User: The target is bacterial ribosome-binding factor A: MSEFRLARLGEQIREEISALICSGKIKDPRVSSLLSINRVIVSGDLAYAKVYVSSFLDEHKTKQGVRGLENASGFIRTSLAKKLHVRQCPELTFIFDKSIKEGIDMVNKLESLEYFTDPDEDEGTAGSSEAD

The starting binder is a nanobody, with each chain numbered sequentially: EVQLVESGGGLVKPGGSLRLSCAASGFTDGIEQMAWFRQAPGKEREFVSAIAKSGSTDYADSVKGRFTISRDNAKNSLYLQMNSLRAEDTAVYYCAAKVRTGGGELRPYWGQGTLVTVSS

Computed backbone of the complex, before any changes:
């Protein structure tokens, strides 16, 4: 399958999962309407899709949301198959996306360390190379 | 690009009320969620409340029943009505937004904050 069609399928899956979350049709109580689907990456053989999940909620609550989505994966796949008119929907892997949480954590680390470190260490010792 | 500007902070006595506002400007069509966070001196920034585009809301346990989040989609504004304020609510309050850009990327944006002081 072409990469353009894979990207389109990934976007369609993202939109449909987002609609299910927003409408409250996923009945697991761990699935908050505040969960976001950042993006979906579909494998070239159409067998698997990685679904990246984030929220403003703390990491623990977001990970519980991921577990809730995993628990509802059968329902979600059935809904996707009907909406997208496909014979089989890819198996879904829900992945905690830390990008929003990492931004908040980096600000907190810099503020807590800024008065106790020399300027040279702010880049390295302020904790992580992955923060903005 | 989205810009967020908070207002409405001030000094208030315990038991009092304040209403915070956040004006969003720029590429506001892509806003999927908005939220309030707060940061007290010496503490980490913490979640207060959020509202989805659908109108669904959530609150930190410490503010449930006292704070009410709302948004005016026509004005691209977010509000936080804070009642029965306590000294522990003293913090800088930040407006936040999750924005989906034209490339489908979801990005967070933050305001500069407004100070709320609850003191007798």
């Amino acid at each position: 399958m072409s990469e353009f069609r894979l990207a389109r399928l990934g976007e369609q899956i993202r939109e449909e999962i987002s609609a299910l979350i927003c409408s409250g049709k996923i009945k697991d109580p761990r699935v908050s309407s505040l969960l976001s689907i950042n993006r979906v990456i579909v494998s070239g053989d159409l067998a698997y899709a990685k679904v990246y999940v984030s929220s403003f909620l703390d990491e623990h609550k977001t990970k519980q949301g991921v577990r809730g989505l995993e628990n509802a994966s059968g329902f979600i796949r059935t809904s996707l198959a009907k909406k997208l008119h496909v014979r089989q929907c890819p198996e879904l892997t829900f992945i905690f996306d830390k990008s929003i949480k990492e931004g908040i954590d980096m600000v907190n680390k810099l503020e807590s360390l800024e008065y106790f470190t020399d300027p040279d260490e702010d880049e390295g010792t302020a904790g992580s190379s992955e923060a903005d | 690009e989205v810009q967020l500007v908070e207002s409405g902070g001030g000094l208030v006595k315990p038991g009092g009320s304040l209403r915070l506002s956040c004006a969003a400007s720029g590429f506001t069509d892509g806003i999927e969620q908005m939220a309030w966070f707060r940061q007290a001196p010496g503490k980490e920034r913490e979640f207060v409340s959020a509202i989805a585009k659908s109108g669904s809301t959530d609150y930190a346990d410490s503010v449930k029943g006292r704070f009410t989040i709302s948004r005016d989609n026509a004005k691209n504004s977010l509000y936080l009505q804070m009642n029965s304020l306590r000294a522990e609510d003293t913090a800088v309050y930040y407006c936040a937004a999750k924005v989906r850009t034209g490339g489908g990327e979801l990005r967070p944006y933050w305001g500069q904050g407004t100070l709320v002081t609850v003191s007798s």

All structures and binding effects here, however plausible, are computed rather than measured.

If you try A52M and P108W in the binder, what outcome do you anticipate?

Advisor: A large decline in predicted binding. In the starting design, our baseline, Ala52 in CDR2 rests against target Leu34, and Pro108 in CDR3 against target Ile100. The mutant has no reliable pose. Both replacements are much bulkier, so crowding is plausible, but either could be responsible.

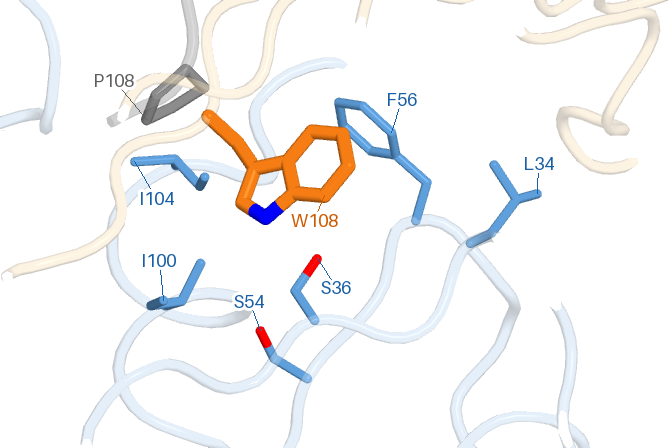
P108W, with the old side chain gray, the new one orange, and target residues including Phe56, Ile100 and Ile104 blue. Here and below, any dashes link polar atoms that lie close in one sampled model; some don't hold up in repeat predictions, and the text doesn't count them.

User: With D58L and K98A, would the binder hold the target more firmly?

Advisor: No, it is predicted to hold far less firmly. Asp58 in CDR2 only grazes target Leu34 and Leu57, while Lys98 in CDR3 hydrogen-bonds to target Ser36 and lies against Ser55, Phe56 and Ile100. Alanine probably cannot fill that space, though with two mutations and no dependable pose, the cause stays open.

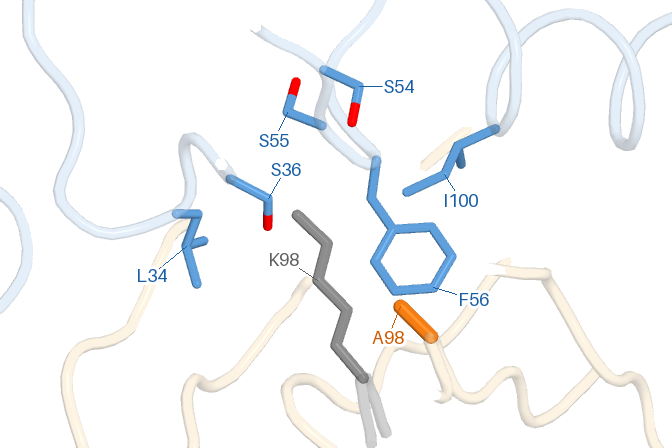
K98A beside target Ser36, Ser55, Phe56 and Ile100.

User: Which direction does binding move with Q33L and L106E?

Advisor: Sharply downward in the prediction, with no convincing complex. Gln33 in CDR1 hydrogen-bonds to the backbone of target Leu34 and contacts Leu34 and Phe56, while Leu106 in CDR3 leans on target Asn38. A leucine side chain cannot make that hydrogen bond, and glutamate puts a charge at a packing contact. Either might be costly.

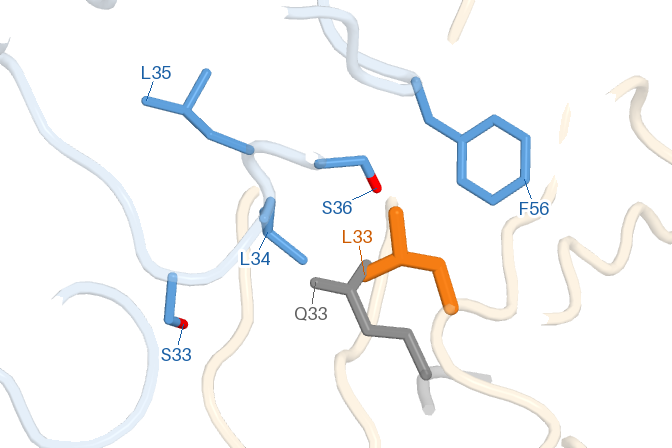
Q33L beside target Leu34, Ser36 and Phe56.

User: How would you describe the impact of A96Y and L106F?

Advisor: Strongly negative, the prediction suggests. These CDR3 positions normally meet target Phe56 and Asn38, respectively. Tyrosine may not fit where the binder's small Ala96 touches the target's ring, but the pose is too uncertain to confirm a clash or to clear L106F.

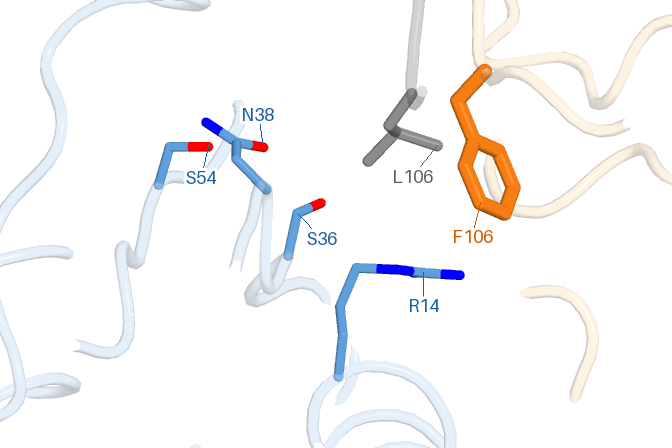
L106F beside target Arg14, Ser36 and Asn38.

User: How should a design with A50I, I51R, S56K and R100S rank against the baseline?

Advisor: Below it in predicted binding. In CDR3, Arg100 hydrogen-bonds to the backbone of target Ile37 and Asn38 and lies against Arg14 despite their like charges; serine only skims target Glu11 and Arg14. In CDR2, Ile50 still meets target Leu34, Arg51 finds no lasting partner, and Lys56 reaches target Cys22.

The binder shifts, gaining a salt bridge from its Glu32 to target Arg14, but its Gln33 and Ala35 lose target Leu34 and Phe56. The losses seem to outweigh the gains.

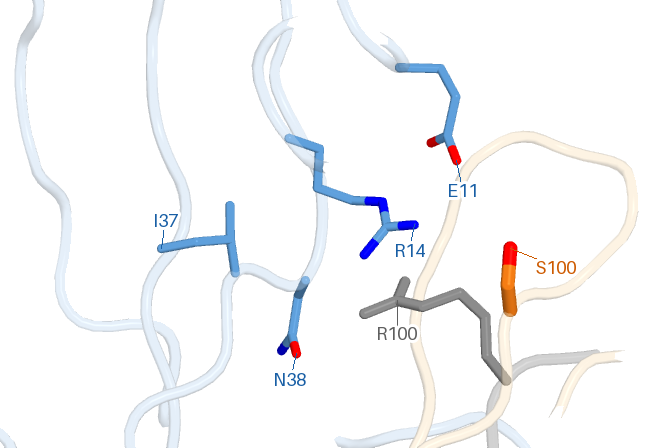
R100S beside target Glu11, Arg14, Ile37 and Asn38.

User: If a design carries A50S and S56D, does it lose grip on the target?

Advisor: Yes, its modelled grip loosens. Binder position 50 trades packing against target Leu34 for a hydrogen bond to Ser33. Position 56, which only brushes target Ser33 in the baseline, now meets Cys22 and Ser23. Again the binder moves, pulling its Gln33 from target Leu34 and its Ala35 from Phe56. The new contacts apparently fail to compensate.

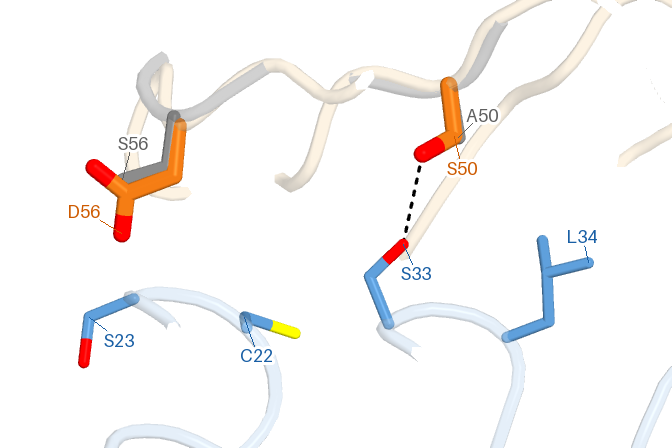
S56D and A50S near target Cys22, Ser23, Ser33 and Leu34, with the old binder laid onto the new pose.

User: What do you anticipate from D58L together with L106F?

Advisor: A steep predicted decline. The binder loses a charge near target Leu34 and Leu57 and gains a ring where it meets Asn38, but no trustworthy pose emerges to explain the result. Both mutations appear in earlier losing designs, though neither is tested alone.

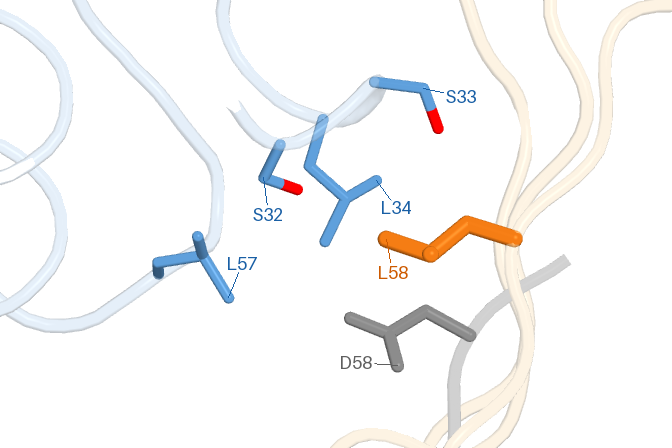
D58L beside target Ser33, Leu34 and Leu57.

User: Would K53R and D58Y give a firmer hold?

Advisor: No, the computed hold is much weaker, and the binder's placement is uncertain. Lys53 in CDR2 has no stable target contact, and arginine preserves its charge. Suspicion therefore leans toward replacing the binder's small, acidic Asp58 with an aromatic residue.

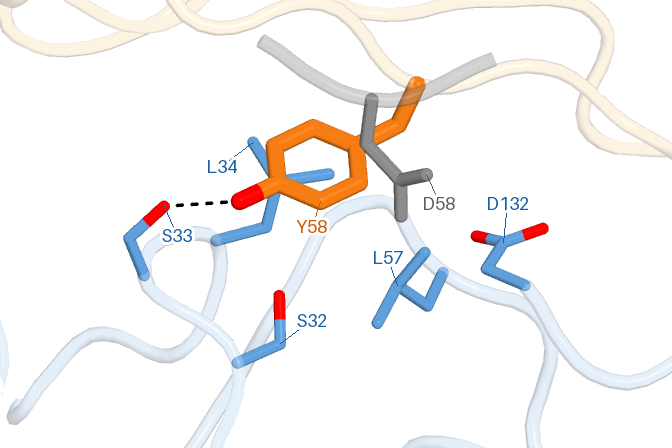
D58Y beside target Ser33, Leu34 and Leu57.

User: Which way does binding move with K98I and P108V?

Advisor: Upward, by prediction. Binder Ile98 gives up lysine's hydrogen bond to target Ser36 but keeps the contacts with Ser55, Phe56 and Ile100. Binder Val108 retains target Ile100 and adds Phe56. Elsewhere, binder Glu32 now hydrogen-bonds to target Ser36, and framework Arg45 forms a salt bridge with target Glu111.

Compact, branched nonpolar side chains plausibly suit this hydrophobic patch, covering it without burying a charge. Both mutations enter the baseline.

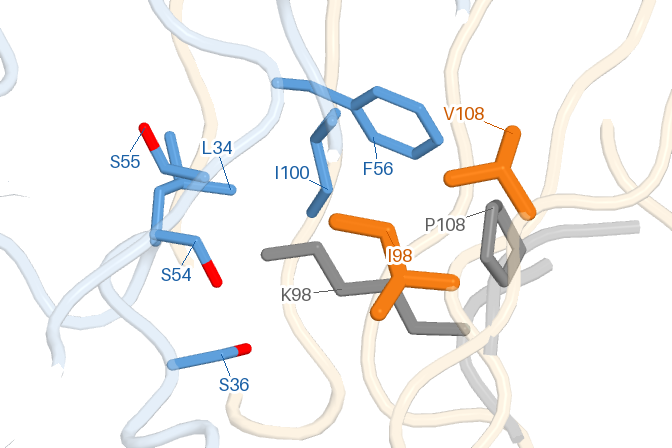
K98I and P108V beside target Ser36, Ser55, Phe56 and Ile100.

User: What is the impact of A52L and E105H on that baseline?

Advisor: Very negative, in the model. Binder Leu52 keeps alanine's contacts with target Ser33 and Leu34 and adds Cys22. His105 in CDR3 just brushes target Asn38 and Arg39, whereas glutamate has no regular partner. However, hydrogen bonds disappear between binder Glu32 and target Ser36, and from binder Ser54 and Ser56 to target Ser33. Extra bulk at 52 may disturb these polar contacts.

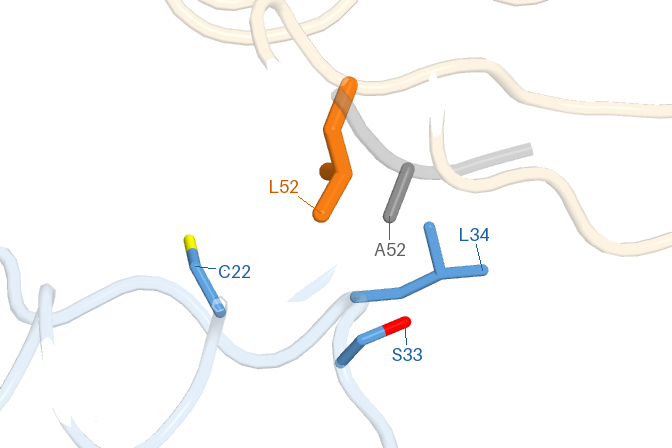
A52L beside target Cys22, Ser33 and Leu34.

User: Where does a design with A50I and E105Q rank?

Advisor: Far below the baseline in predicted binding. Binder Ile50 presses against target Leu34 and Phe56, which alanine only grazes, and position 105 stays unengaged. Meanwhile binder Glu32 and Gln33 lose their hydrogen bonds to target Ser36, and Gln33 leaves Phe56. The added packing may come at its neighbors' expense.

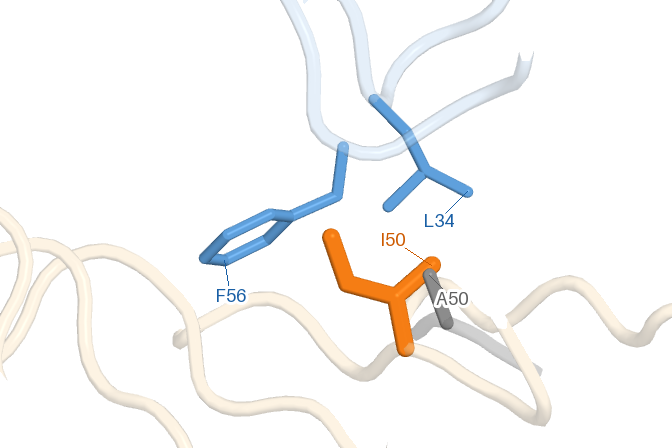
A50I beside target Leu34 and Phe56.

User: Would the binder lose grip with I98L and R100L?

Advisor: Yes, its grip is expected to loosen greatly. Binder Leu98 keeps target Phe56 and Ile100 but loses Ser55. Binder Leu100 scarcely reaches target Arg14 and lacks arginine's hydrogen bonds to the Ile37 and Asn38 backbone. The bond from binder Glu32 to target Ser36 also goes. As with R100S, relieving charge repulsion seems not to repay the lost bonds, although I98L may contribute.

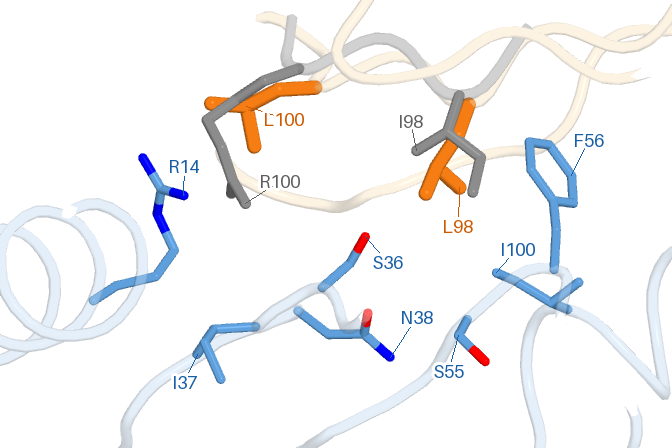
I98L and R100L beside target Arg14, Ile37, Asn38, Ser55 and Phe56.

User: What outcome do you anticipate for M34T, K53R, S54N and G103S?

Advisor: An improvement in predicted binding. Asn54 in CDR2 keeps serine's hydrogen bond to target Ser33, and also touches Cys22 and bonds to its backbone, while binder Ser56 loses its bond to Ser33. Thr34 in CDR1, like methionine, hardly meets target Phe56, and binder positions 53 and 103 still make no persistent contact.

Asparagine's longer reach is the likeliest explanation, though it is not isolated. All four mutations join the baseline, so K53R is evidently tolerable here.

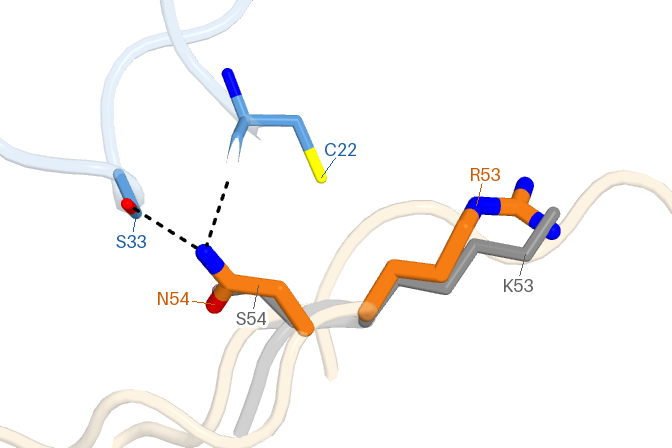
S54N and K53R, with target Cys22 and Ser33.

User: With Q33I, N54L, A97M and R100Y, does the binder hold on more firmly?

Advisor: No, far less firmly in the prediction, and its pose changes. Binder Ile33 still contacts target Leu34 and Phe56 but loses the hydrogen bonds to Leu34 and Ser36. Binder Leu54 touches target Cys22 and Ser23 without asparagine's bonds. Binder Tyr100 bonds to the backbone of target Ile37 but not Asn38, and CDR3 position 97 remains marginal. Losing several polar contacts together probably hurts.

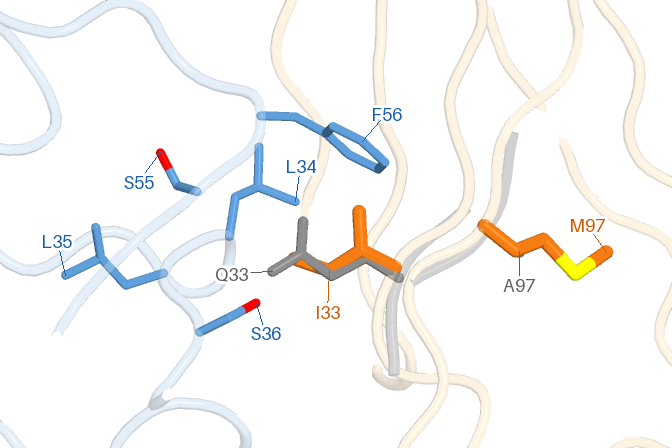
Q33I and A97M, with target Leu34, Ser36 and Phe56.

User: Which direction does binding take with E32M, I51L, A52D and D58I?

Advisor: Steeply downward, as computed, leaving no credible pose. In the baseline, binder Glu32 bonds to target Ser36, and binder Asp58 rests on target Leu57 and forms a salt bridge with Lys61. Nonpolar replacements cannot preserve those polar links. A52D also brings a charge beside target Leu34, which binder Ile51 only skims. Several causes are possible.

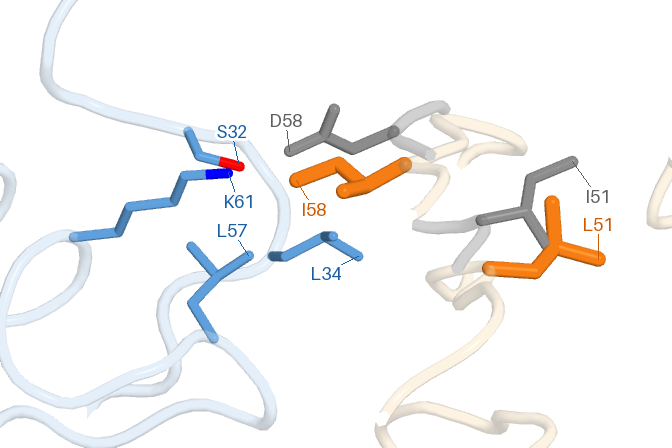
D58I and I51L, with target Leu34, Leu57 and Lys61.

User: How would you describe the effect of Q33S and S56G?

Advisor: Positive, according to the prediction, and both carry into the baseline. Binder Ser33 gives up glutamine's hydrogen bonds to target Leu34 and Ser36 and only lightly touches Leu34 and Phe56. Binder Gly56, like serine, just brushes target Ser33 and Leu34. The contacts do not explain the gain, but glutamine's bonds appear dispensable in this setting.

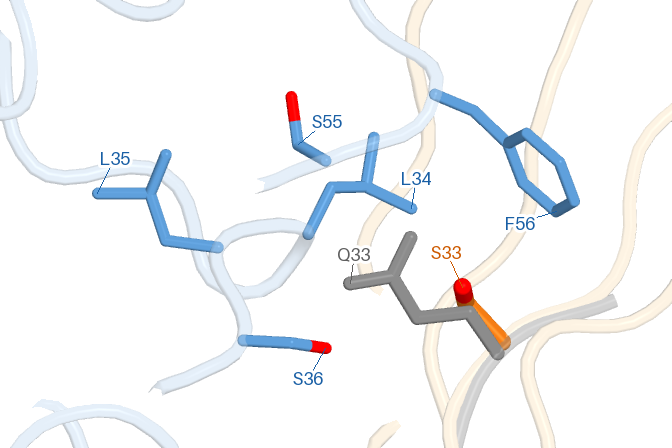
Q33S beside target Leu34, Ser36 and Phe56.

User: How does a design with A96L and A97V rank against the baseline?

Advisor: Far below it in modelled binding. Binder Leu96 still meets target Phe56, while Val97 loses alanine's faint contact with it. The binder shifts, separating its Glu32 from target Ser36 and its Asp58 from Leu57, although its Ala50 gains Phe56. As with A96Y, a larger residue at 96 may leave too little room for the target's ring.

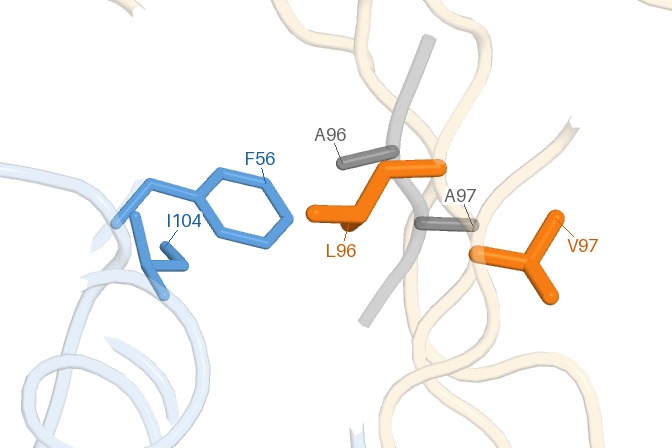
A96L and A97V, with target Phe56 and Ile104.

User: Would A50V, D58Y, A96L and V108T cost the binder grip?

Advisor: Yes, its predicted grip loosens greatly, and no pose is dependable. The mutations enlarge the alanines facing target Leu34 and Phe56, remove the charge paired with target Lys61, and add a hydroxyl where binder Val108 meets target Phe56 and Ile100. Any of these could contribute.

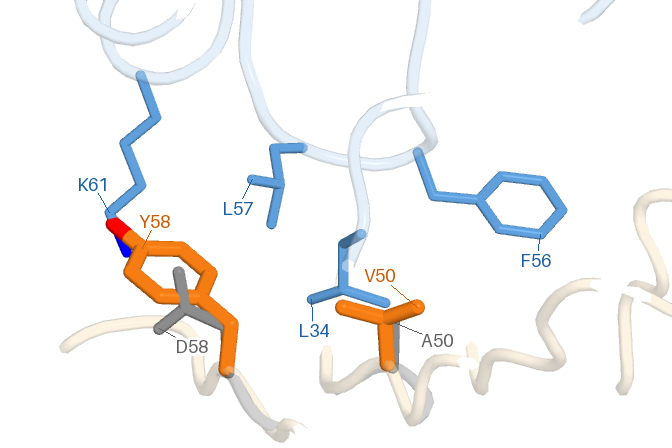
D58Y and A50V near target Leu34, Phe56, Leu57 and Lys61, with the variant laid onto the earlier design's pose.

User: Which design is best overall?

Advisor: The one carrying Q33S, M34T, K53R, S54N, S56G, K98I, G103S and P108V. Its interface is confidently modelled, and its predicted binding is far better than the starting design's.

Its sequence is: EVQLVESGGGLVKPGGSLRLSCAASGFTDGIESTAWFRQAPGKEREFVSAIARNGGTDYADSVKGRFTISRDNAKNSLYLQMNSLRAEDTAVYYCAAIVRTGSGELRVYWGQGTLVTVSS

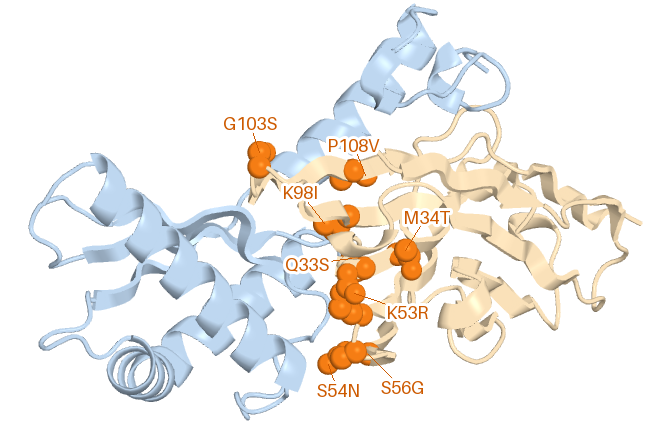
The final complex, with the target pale blue, the binder pale orange and side chains that differ from the start as orange spheres.

User: What does this target want from a binder?

Advisor: The predictions favor a close nonpolar fit around target Phe56, Leu57, Ile100 and Ile104. The binder supplies it with aromatic Phe37, Phe47 and Trp110, branched Ile98 and Val108, and small Ala35 and Ala96. Alanine is also favored at binder positions 50 and 52, against target Leu34.

Around that core, they favor polar side chains with the reach to find partners: binder Arg100 for the backbone of target Ile37 and Asn38, Asn54 for target Cys22 and Ser33, Glu32 for target Ser36, Asp58 for target Lys61, and Gln39 and Arg45 for target Glu111.

They argue against enlarging binder positions 50, 52 or 96, replacing Arg100, or putting hydrophobic residues at 33 or 58. Because every design changes several residues, these preferences are inferred from combinations. Across them, extra packing tends to be disfavored when it displaces the binder or its surrounding hydrogen bonds.